Designing a nanobody against an STIV orfB116 family protein

A glutamate on a loop, flanked by lysines and close to a short helix, marks this site on an STIV orfB116 family protein from Metallosphaera sp. The binder is a nanobody of 113 residues. All structures here are computed, and each outcome comes from comparing modelled interfaces, with nothing measured.

Target sequence: MTTYVSNSFSLGMIPSGGLLSVVPITKDDFCSAITDGKSIIGHPATAQVLTTMCQKEVKVNRQAVTLQKGDIVVVAQVLTRLDEGKVLSAEEVKQLVEQGKLTFMKVTLL

Starting binder: EVQLVESGGGVVQPGGSLRLSCVASRIDFDTDTFAWYRQTPGNQRDWLATIYGDGSEVYADSVKGRFTVSRDNAKNTVYLQMNSLRPEDTALYYCRDSITDYWGQGTLVTVSS

Folding the sequences together gives this model.
């Protein structure tokens, strides 16, 4: 069982037919899950926002992943534009979460 | 295989400064992301700071304003400048890139009067 940290989920991650559990999770649940998680986030601005939010490093590591049964993907959905090179403050990140512009899901392949 | 070697640790009085170095080999240093961590006995490693390939820096709240990460692409070296050191900064310090899945030996910083 592997936990991935991502900013998206795609059907390409699923090896064949199966069932997905998709559950909204809190910011705190997302941040707790990244401790042992493997980042597959490819965009530095997204990694910076999540690192600031969780006070834990979220690495930039773009790679294609095919899930196995029992694997988990914690997904951070960024519903606003993030400018390249701009580092958001802790307060700015807090505002994104409060405004619903940064939300989180847990996807499990059953 | 990529190797990261930390150095610059030592003993310093509270309020003092140290600069740590991390020399990287056999990676695309100019575009890679590097981070500093520290660890005390019995605890998990704590993230401190990250510097991205575009030069952006992000810091843990516990060190923001006291620590500065920087890079020198000509020397394949990442630095951590530590100012206003406190006894609680005593730890083994590590650097890490985006590729490496293992930890080196680190460099020991002791802040003691």
């Amino acid at each position: 069982m592997t936990t991935y940290v991502s900013n998206s989920f795609s059907l390409g991650m699923i090896p064949s037919g199966g069932l997905l559990s998709v559950v909204p999770i809190t910011k705190d649940d997302f941040c707790s899950a990244i401790t042992d998680g493997k980042s597959i986030i490819g965009h530095p601005a997204t990694a910076q926002v999540l690192t600031t939010m969780c006070q834990k490093e979220v690495k930039v590591n773009r790679q294609a992943v095919t899930l196995q049964k029992g694997d988990i993907v914690v997904v951070a959905q960024v519903l606003t534009r993030l400018d390249e090179g701009k580092v958001l403050s802790a307060e700015e990140v807090k505002q994104l979460v409060e405004q619903g512009k940064l939300t989180f899901m847990k996807v499990t392949l059953l | 295989e990529v190797q990261l070697v930390e150095s610059g640790g030592g003993v310093v009085q509270p309020g003092g400064s140290l600069r740590l170095s991390c020399v990287a080999s056999r990676i695309d240093f100019d575009t890679d992301t590097f981070a500093w961590y520290r660890q005390t006995p019995g605890n998990q490693r704590d993230w401190l700071a990250t510097i991205y390939g575009d030069g952006s820096e992000v810091y843990a709240d516990s060190v923001k304003g006291r620590f500065t990460v920087s890079r020198d692409n000509a020397k394949n070296t990442v630095y951590l400048q530590m100012n206003s050191l406190r006894p609680e900064d005593t730890a083994l310090y590590y650097c890490r890139d985006s590729i490496t899945d293992y930890w080196g030996q680190g460099t020991l910083v002791t802040v003691s009067s």

Numbering runs sequentially along each chain and follows no antibody scheme. Both chains have an E57 and a V58, so watch which is meant. Replacements are always in the binder, and each variant is compared with the parent, the best design so far.

At the start, the binder's framework Y37 hydrogen-bonds to target E57, W47 lies against target T51, Q55, K56 and E57, and D61 makes a backbone hydrogen bond with target Q55. In CDR2, Y52 meets target Q48 and V60, and V58 meets target T52. In CDR3, R96 sits against the like-charged target K59.

Does the variant with S56I and I99T bind less well than the starting design? Prediction: no, it binds better. In CDR2, S56 only grazes the target, whereas the larger, nonpolar isoleucine rests against target P44, A45, Q48 and G85. Binder Y52 also gains hydrogen bonds to target T51 and the backbone of target V58. Position 99 in CDR3 has no lasting contact either way, so I56 is the likelier cause, though it is not tested alone. This variant becomes the parent.

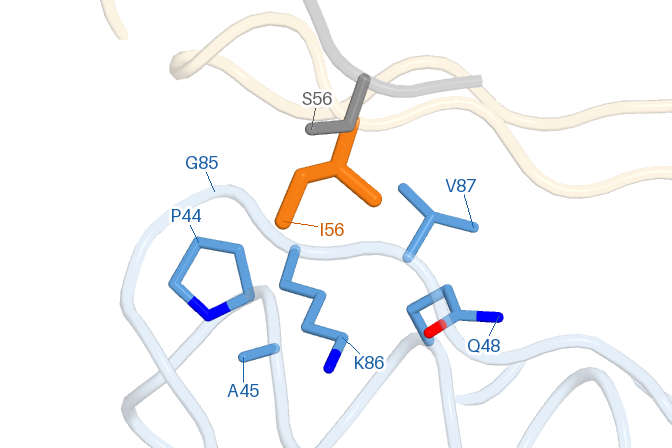
S56I beside target P44, A45, Q48, G85 and V87, with the old side chain gray, the new one orange and target residues blue. The close-ups each come from a single predicted structure, whose polar contacts are dashed; the discussion ignores those that don't recur across predictions.

What is the verdict on E57L with V58S, both in CDR2? Prediction: detrimental. Binder V58 sits against Q48, T51 and T52 on the target helix, which the smaller, polar serine scarcely reaches. Position 57 stays at the fringe. Lost nonpolar contact at 58 is a plausible cause, and the parent stays.

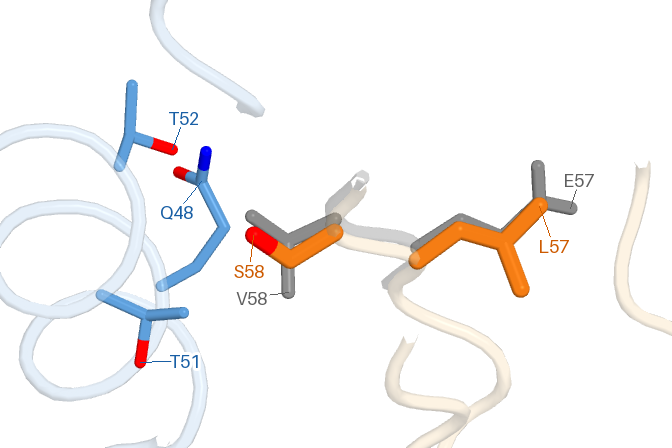
V58S and E57L with target Q48, T51 and T52.

Does T50S strengthen or weaken the complex? Prediction: it does neither. Threonine and serine at this CDR2 position both just brush target E57. Binder Y52 loses its new hydrogen bonds at no evident cost, and the replacement is set aside.

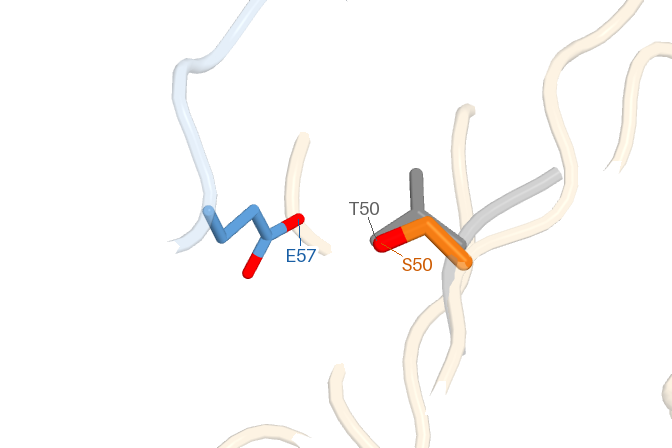
T50S next to target E57.

Does T31E weaken binding? Prediction: no, binding looks unaffected. This CDR1 position makes no regular contact before or after, so the added charge seems to have no partner. The parent is unchanged.

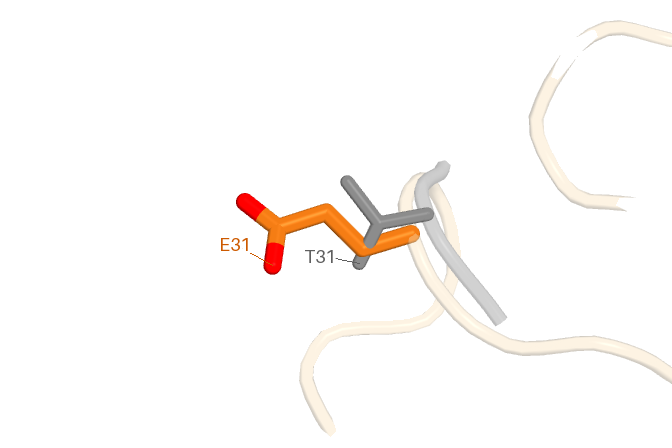
T31E, with no target residue near enough to draw.

What happens when the binder carries T31E and V58L together? Prediction: binding probably improves. Leucine keeps valine's contacts with target Q48 and T51 and trades T52 for V87, a hydrophobic loop residue that suits its longer side chain. Binder W47 gains contact with target K56, while Y52 gives up some contacts. Since T31E alone is neutral and still lies off the interface, V58L probably earns the credit. Both replacements are carried forward.

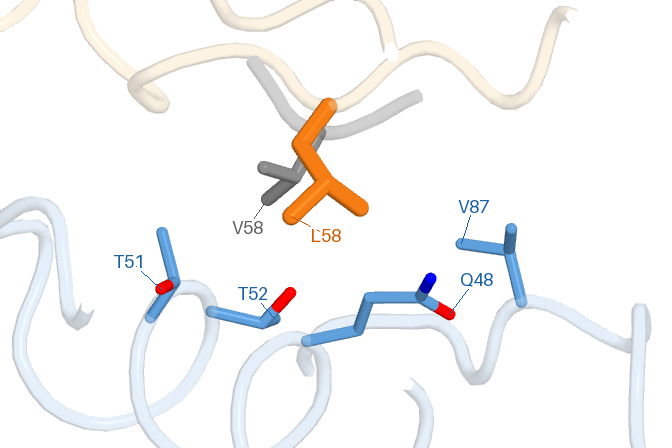
V58L among target Q48, T51, T52 and V87.

Is binding increased, decreased or unchanged by D101P in CDR3? Prediction: decreased. The aspartate lightly touches target K59, and proline has no stable contact. Target E57 also loses the salt bridge from binder R96 and the hydrogen bond from binder S98 that it has in the parent. Proline removes a negative charge and restricts the backbone, and either could unsettle the loop. The parent stays.

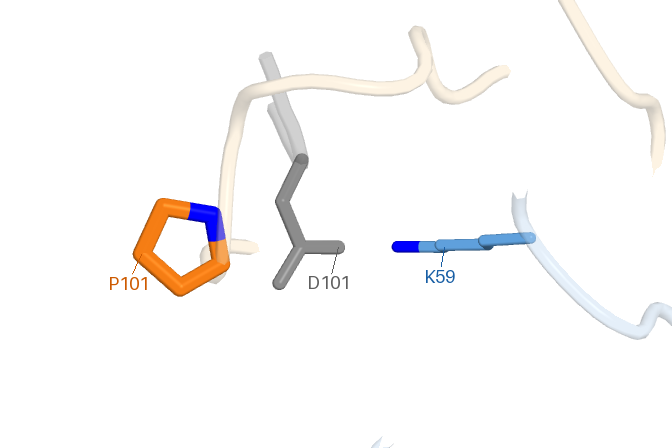
D101P near target K59.

Does the variant with T50R and E57F bind less well than the parent? Prediction: yes, far less well. The model cannot place this binder reliably, so there are no new contacts to read. In the parent, binder E57 is clear of the target and T50 is just within reach of target E57. Arginine might seem a good partner for that glutamate, but it may be too long for the space. Neither replacement is isolated, and neither is kept.

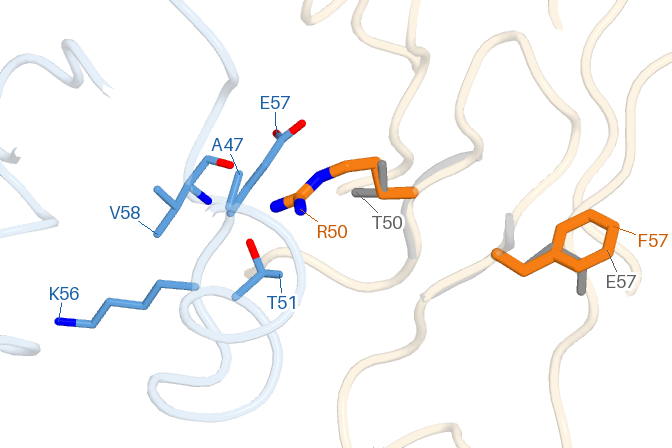
T50R and E57F laid onto the parent's pose, with target A47, T51, K56, E57 and V58.

What is the verdict on T50S in the present parent? Prediction: beneficial. Serine, like threonine, only grazes target E57, so the contacts do not explain the gain. The same replacement is neutral before E31 and L58 arrive, which suggests that its effect depends on the surrounding design. S50 joins the parent.

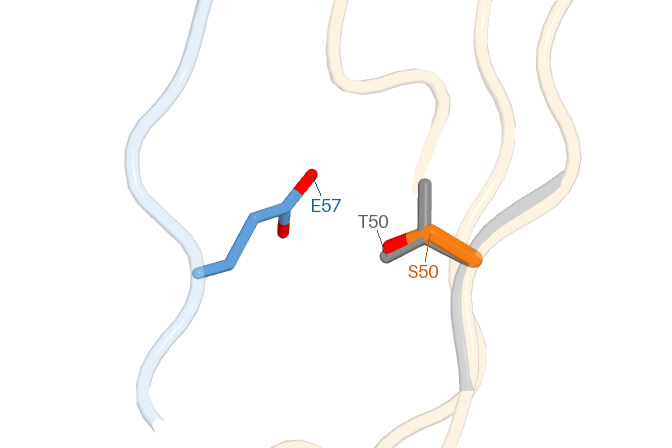
T50S beside target E57.

Do Y52W and L58T strengthen or weaken the complex? Prediction: they weaken it. Tryptophan keeps tyrosine's contact with target Q48 and adds A47, and binder D54 gains a hydrogen bond to Q48. Threonine, however, retains Q48 while losing leucine's hold on target T51 and V87. As with serine, a small polar residue at 58 may be the problem, though tryptophan could share the blame. Both are dropped.

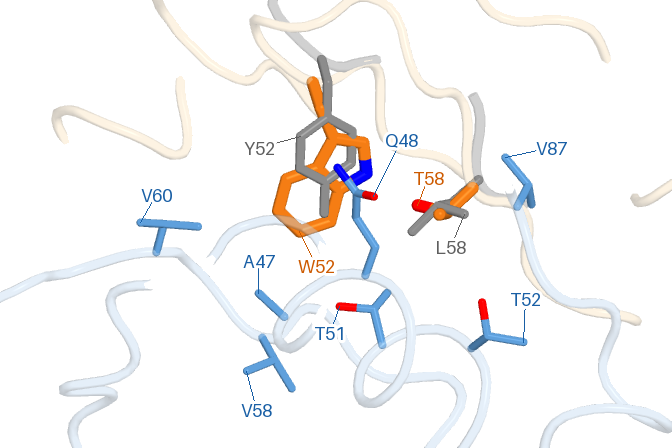
Y52W and L58T with target A47, Q48, T51, T52 and V87.

Does D101W weaken binding? Prediction: yes, it does. Tryptophan lies against target K59, which aspartate hardly touches, yet the added contact does not pay. A negative charge near that lysine may be worth more than a large ring. D101 stays.

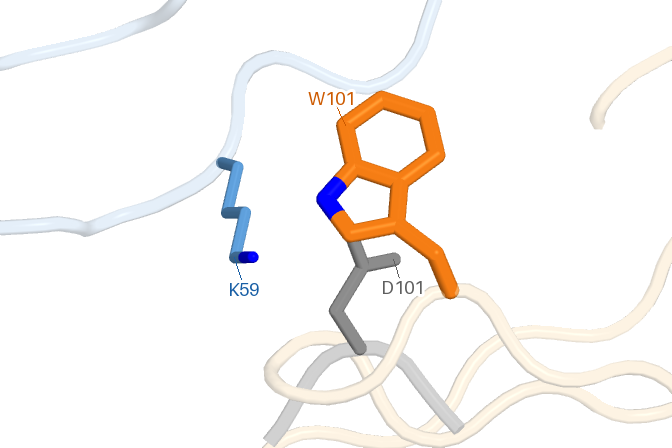
D101W beside target K59.

What happens when the binder carries S98Q and D101Y, both in CDR3? Prediction: binding probably deteriorates. Glutamine gives up serine's hydrogen bond to target E57 and only skims target K59 and V60. Tyrosine leans on K59, and binder D97 and T100 gain backbone hydrogen bonds with that lysine. These gains apparently fail to offset the lost bond, the lost charge or both. The parent stays.

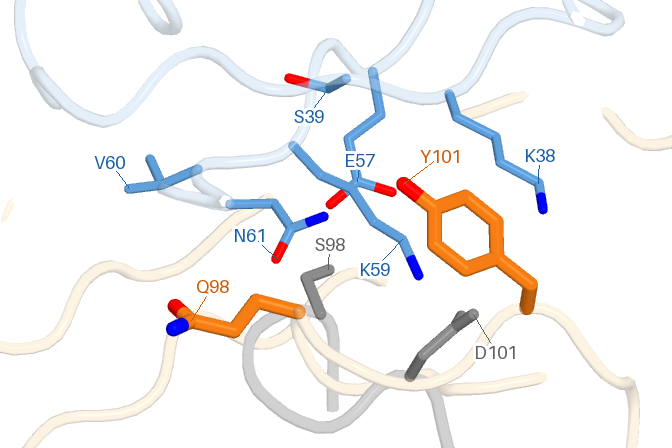
S98Q and D101Y with target E57, K59, V60 and N61.

Is binding increased, decreased or unchanged by S50R with D54S? Prediction: greatly decreased. No dependable docked structure emerges. In the parent, S50 lies near target E57, while D54 in CDR2 makes no lasting contact. Both variants with R50 fare very poorly, which points to crowding by arginine, although it is never tested alone. Neither replacement is kept.

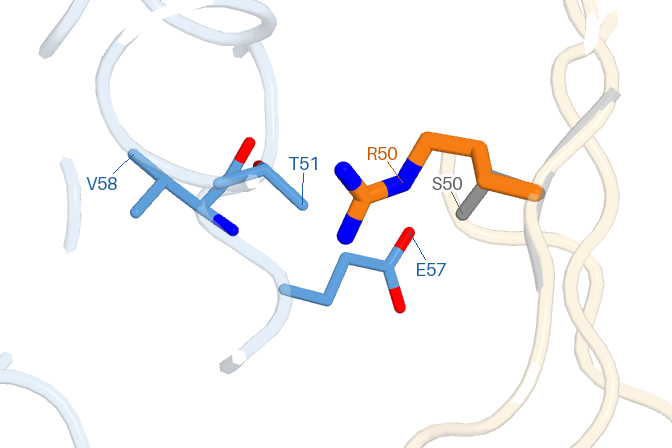
S50R laid onto the parent's pose, with target T51, E57 and V58.

Does the Y59L variant bind less well than the parent? Prediction: no, about as well. This CDR2 tyrosine has only a glancing contact with target Q55, and leucine has no consistent one, so the ring seems to add little. The parent keeps Y59.

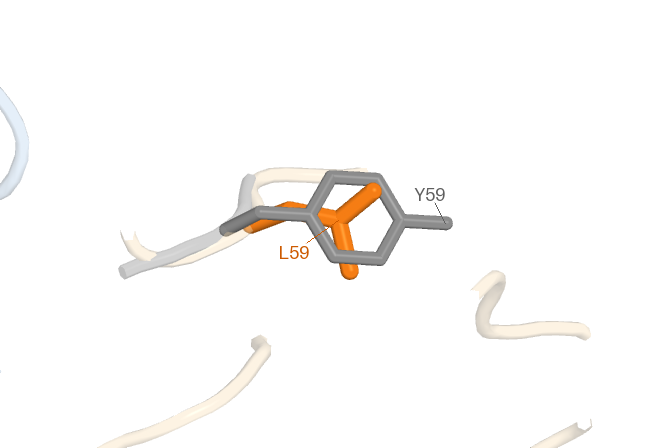
Y59L, with no target residue close enough to show.

What is the verdict on S98R? Prediction: strongly detrimental. Serine hydrogen-bonds to target E57, but with arginine the model finds no convincing placement for the binder. Opposite charge is evidently not enough. Binder Y37 and R96 already attend that glutamate, so a long side chain may not fit, and it would add positive charge near R96 and target K59. S98 stays.

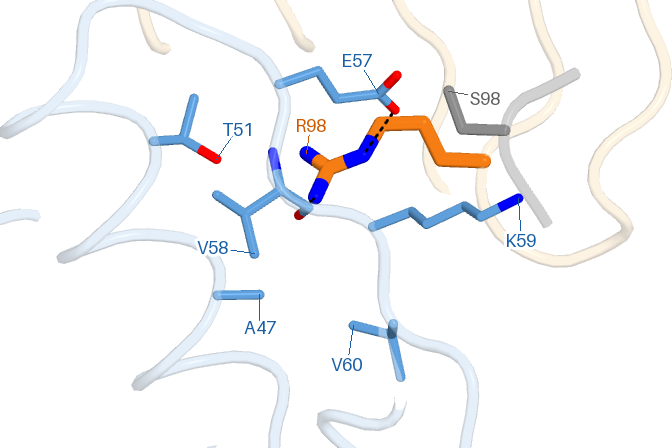
S98R with target T51, E57, V58 and K59.

Do E57K and L58I strengthen or weaken the complex? Prediction: they do neither. Isoleucine preserves leucine's contacts with target Q48, T51 and V87, although binder I56 loses Q48. Binder position 57 just brushes V87 with either charge. A similar hydrophobe at 58 and a charge reversal at the edge appear tolerable together, and the parent stands.

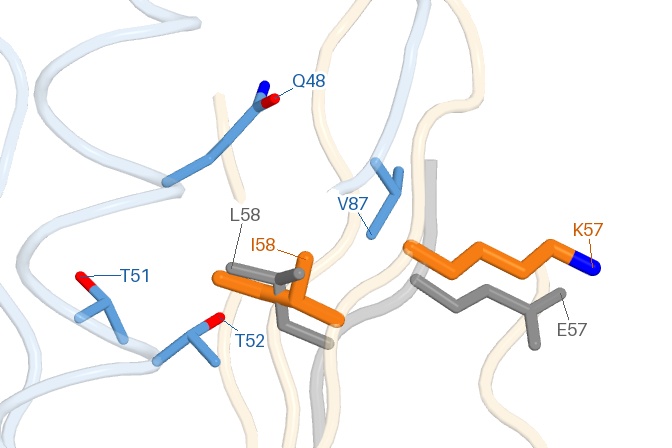
L58I and E57K with target Q48, T51, T52 and V87.

Do Y52T and S98K weaken binding? Prediction: yes, severely. The replacements remove the ring that rests on target Q48 and the hydroxyl that bonds to target E57, and the binder's position becomes too uncertain to read contacts. Lysine may share arginine's difficulty at 98, but Y52T could contribute too. Both are discarded.

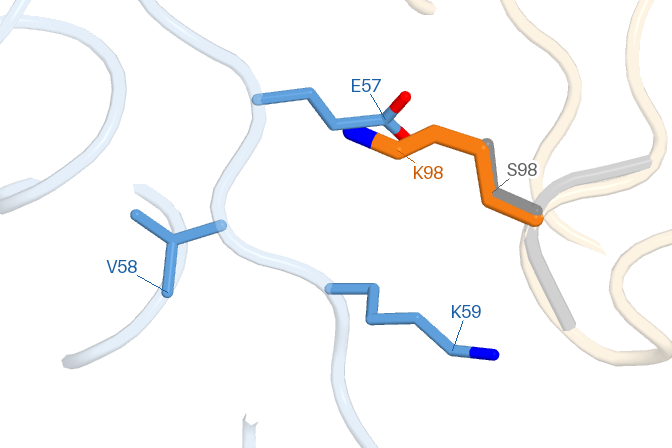
S98K laid onto the parent's pose, with target E57, V58 and K59.

The best design overall carries T31E, T50S, S56I, V58L and I99T. It is predicted to bind far better than the starting design, with moderate confidence in the modelled interface.

Final binder: EVQLVESGGGVVQPGGSLRLSCVASRIDFDEDTFAWYRQTPGNQRDWLASIYGDGIELYADSVKGRFTVSRDNAKNTVYLQMNSLRPEDTALYYCRDSTTDYWGQGTLVTVSS

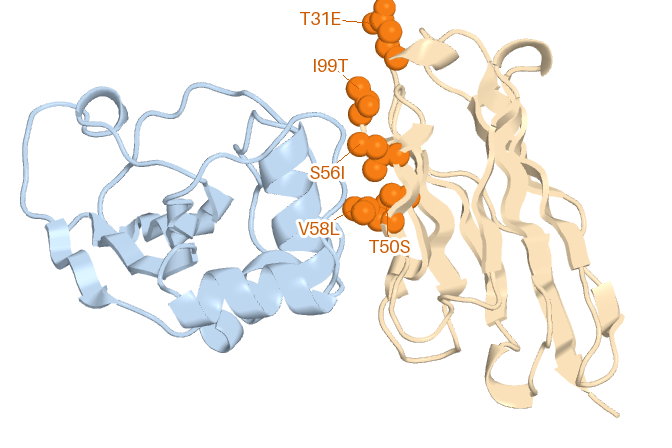
The final complex, with the target pale blue, the binder pale orange and side chains that differ from the start as orange spheres.

The predictions favor a binder that surrounds target E57 with well-fitted polar partners: hydrogen bonds from Y37 and S98, and a salt bridge from R96. Framework W47 and D61 hold the neighboring stretch around target Q55. Across target Q48, T51, G85 and V87, they favor aliphatic side chains, with isoleucine at binder position 56 and leucine or perhaps isoleucine at 58, alongside Y52. They also favor a small residue at 50 and aspartate at 101, near target K59. Binder positions 31, 57 and 59 seem more forgiving. The predictions argue against long, positive side chains at 50 or 98, small polar ones at 58, and proline or an aromatic ring in place of D101.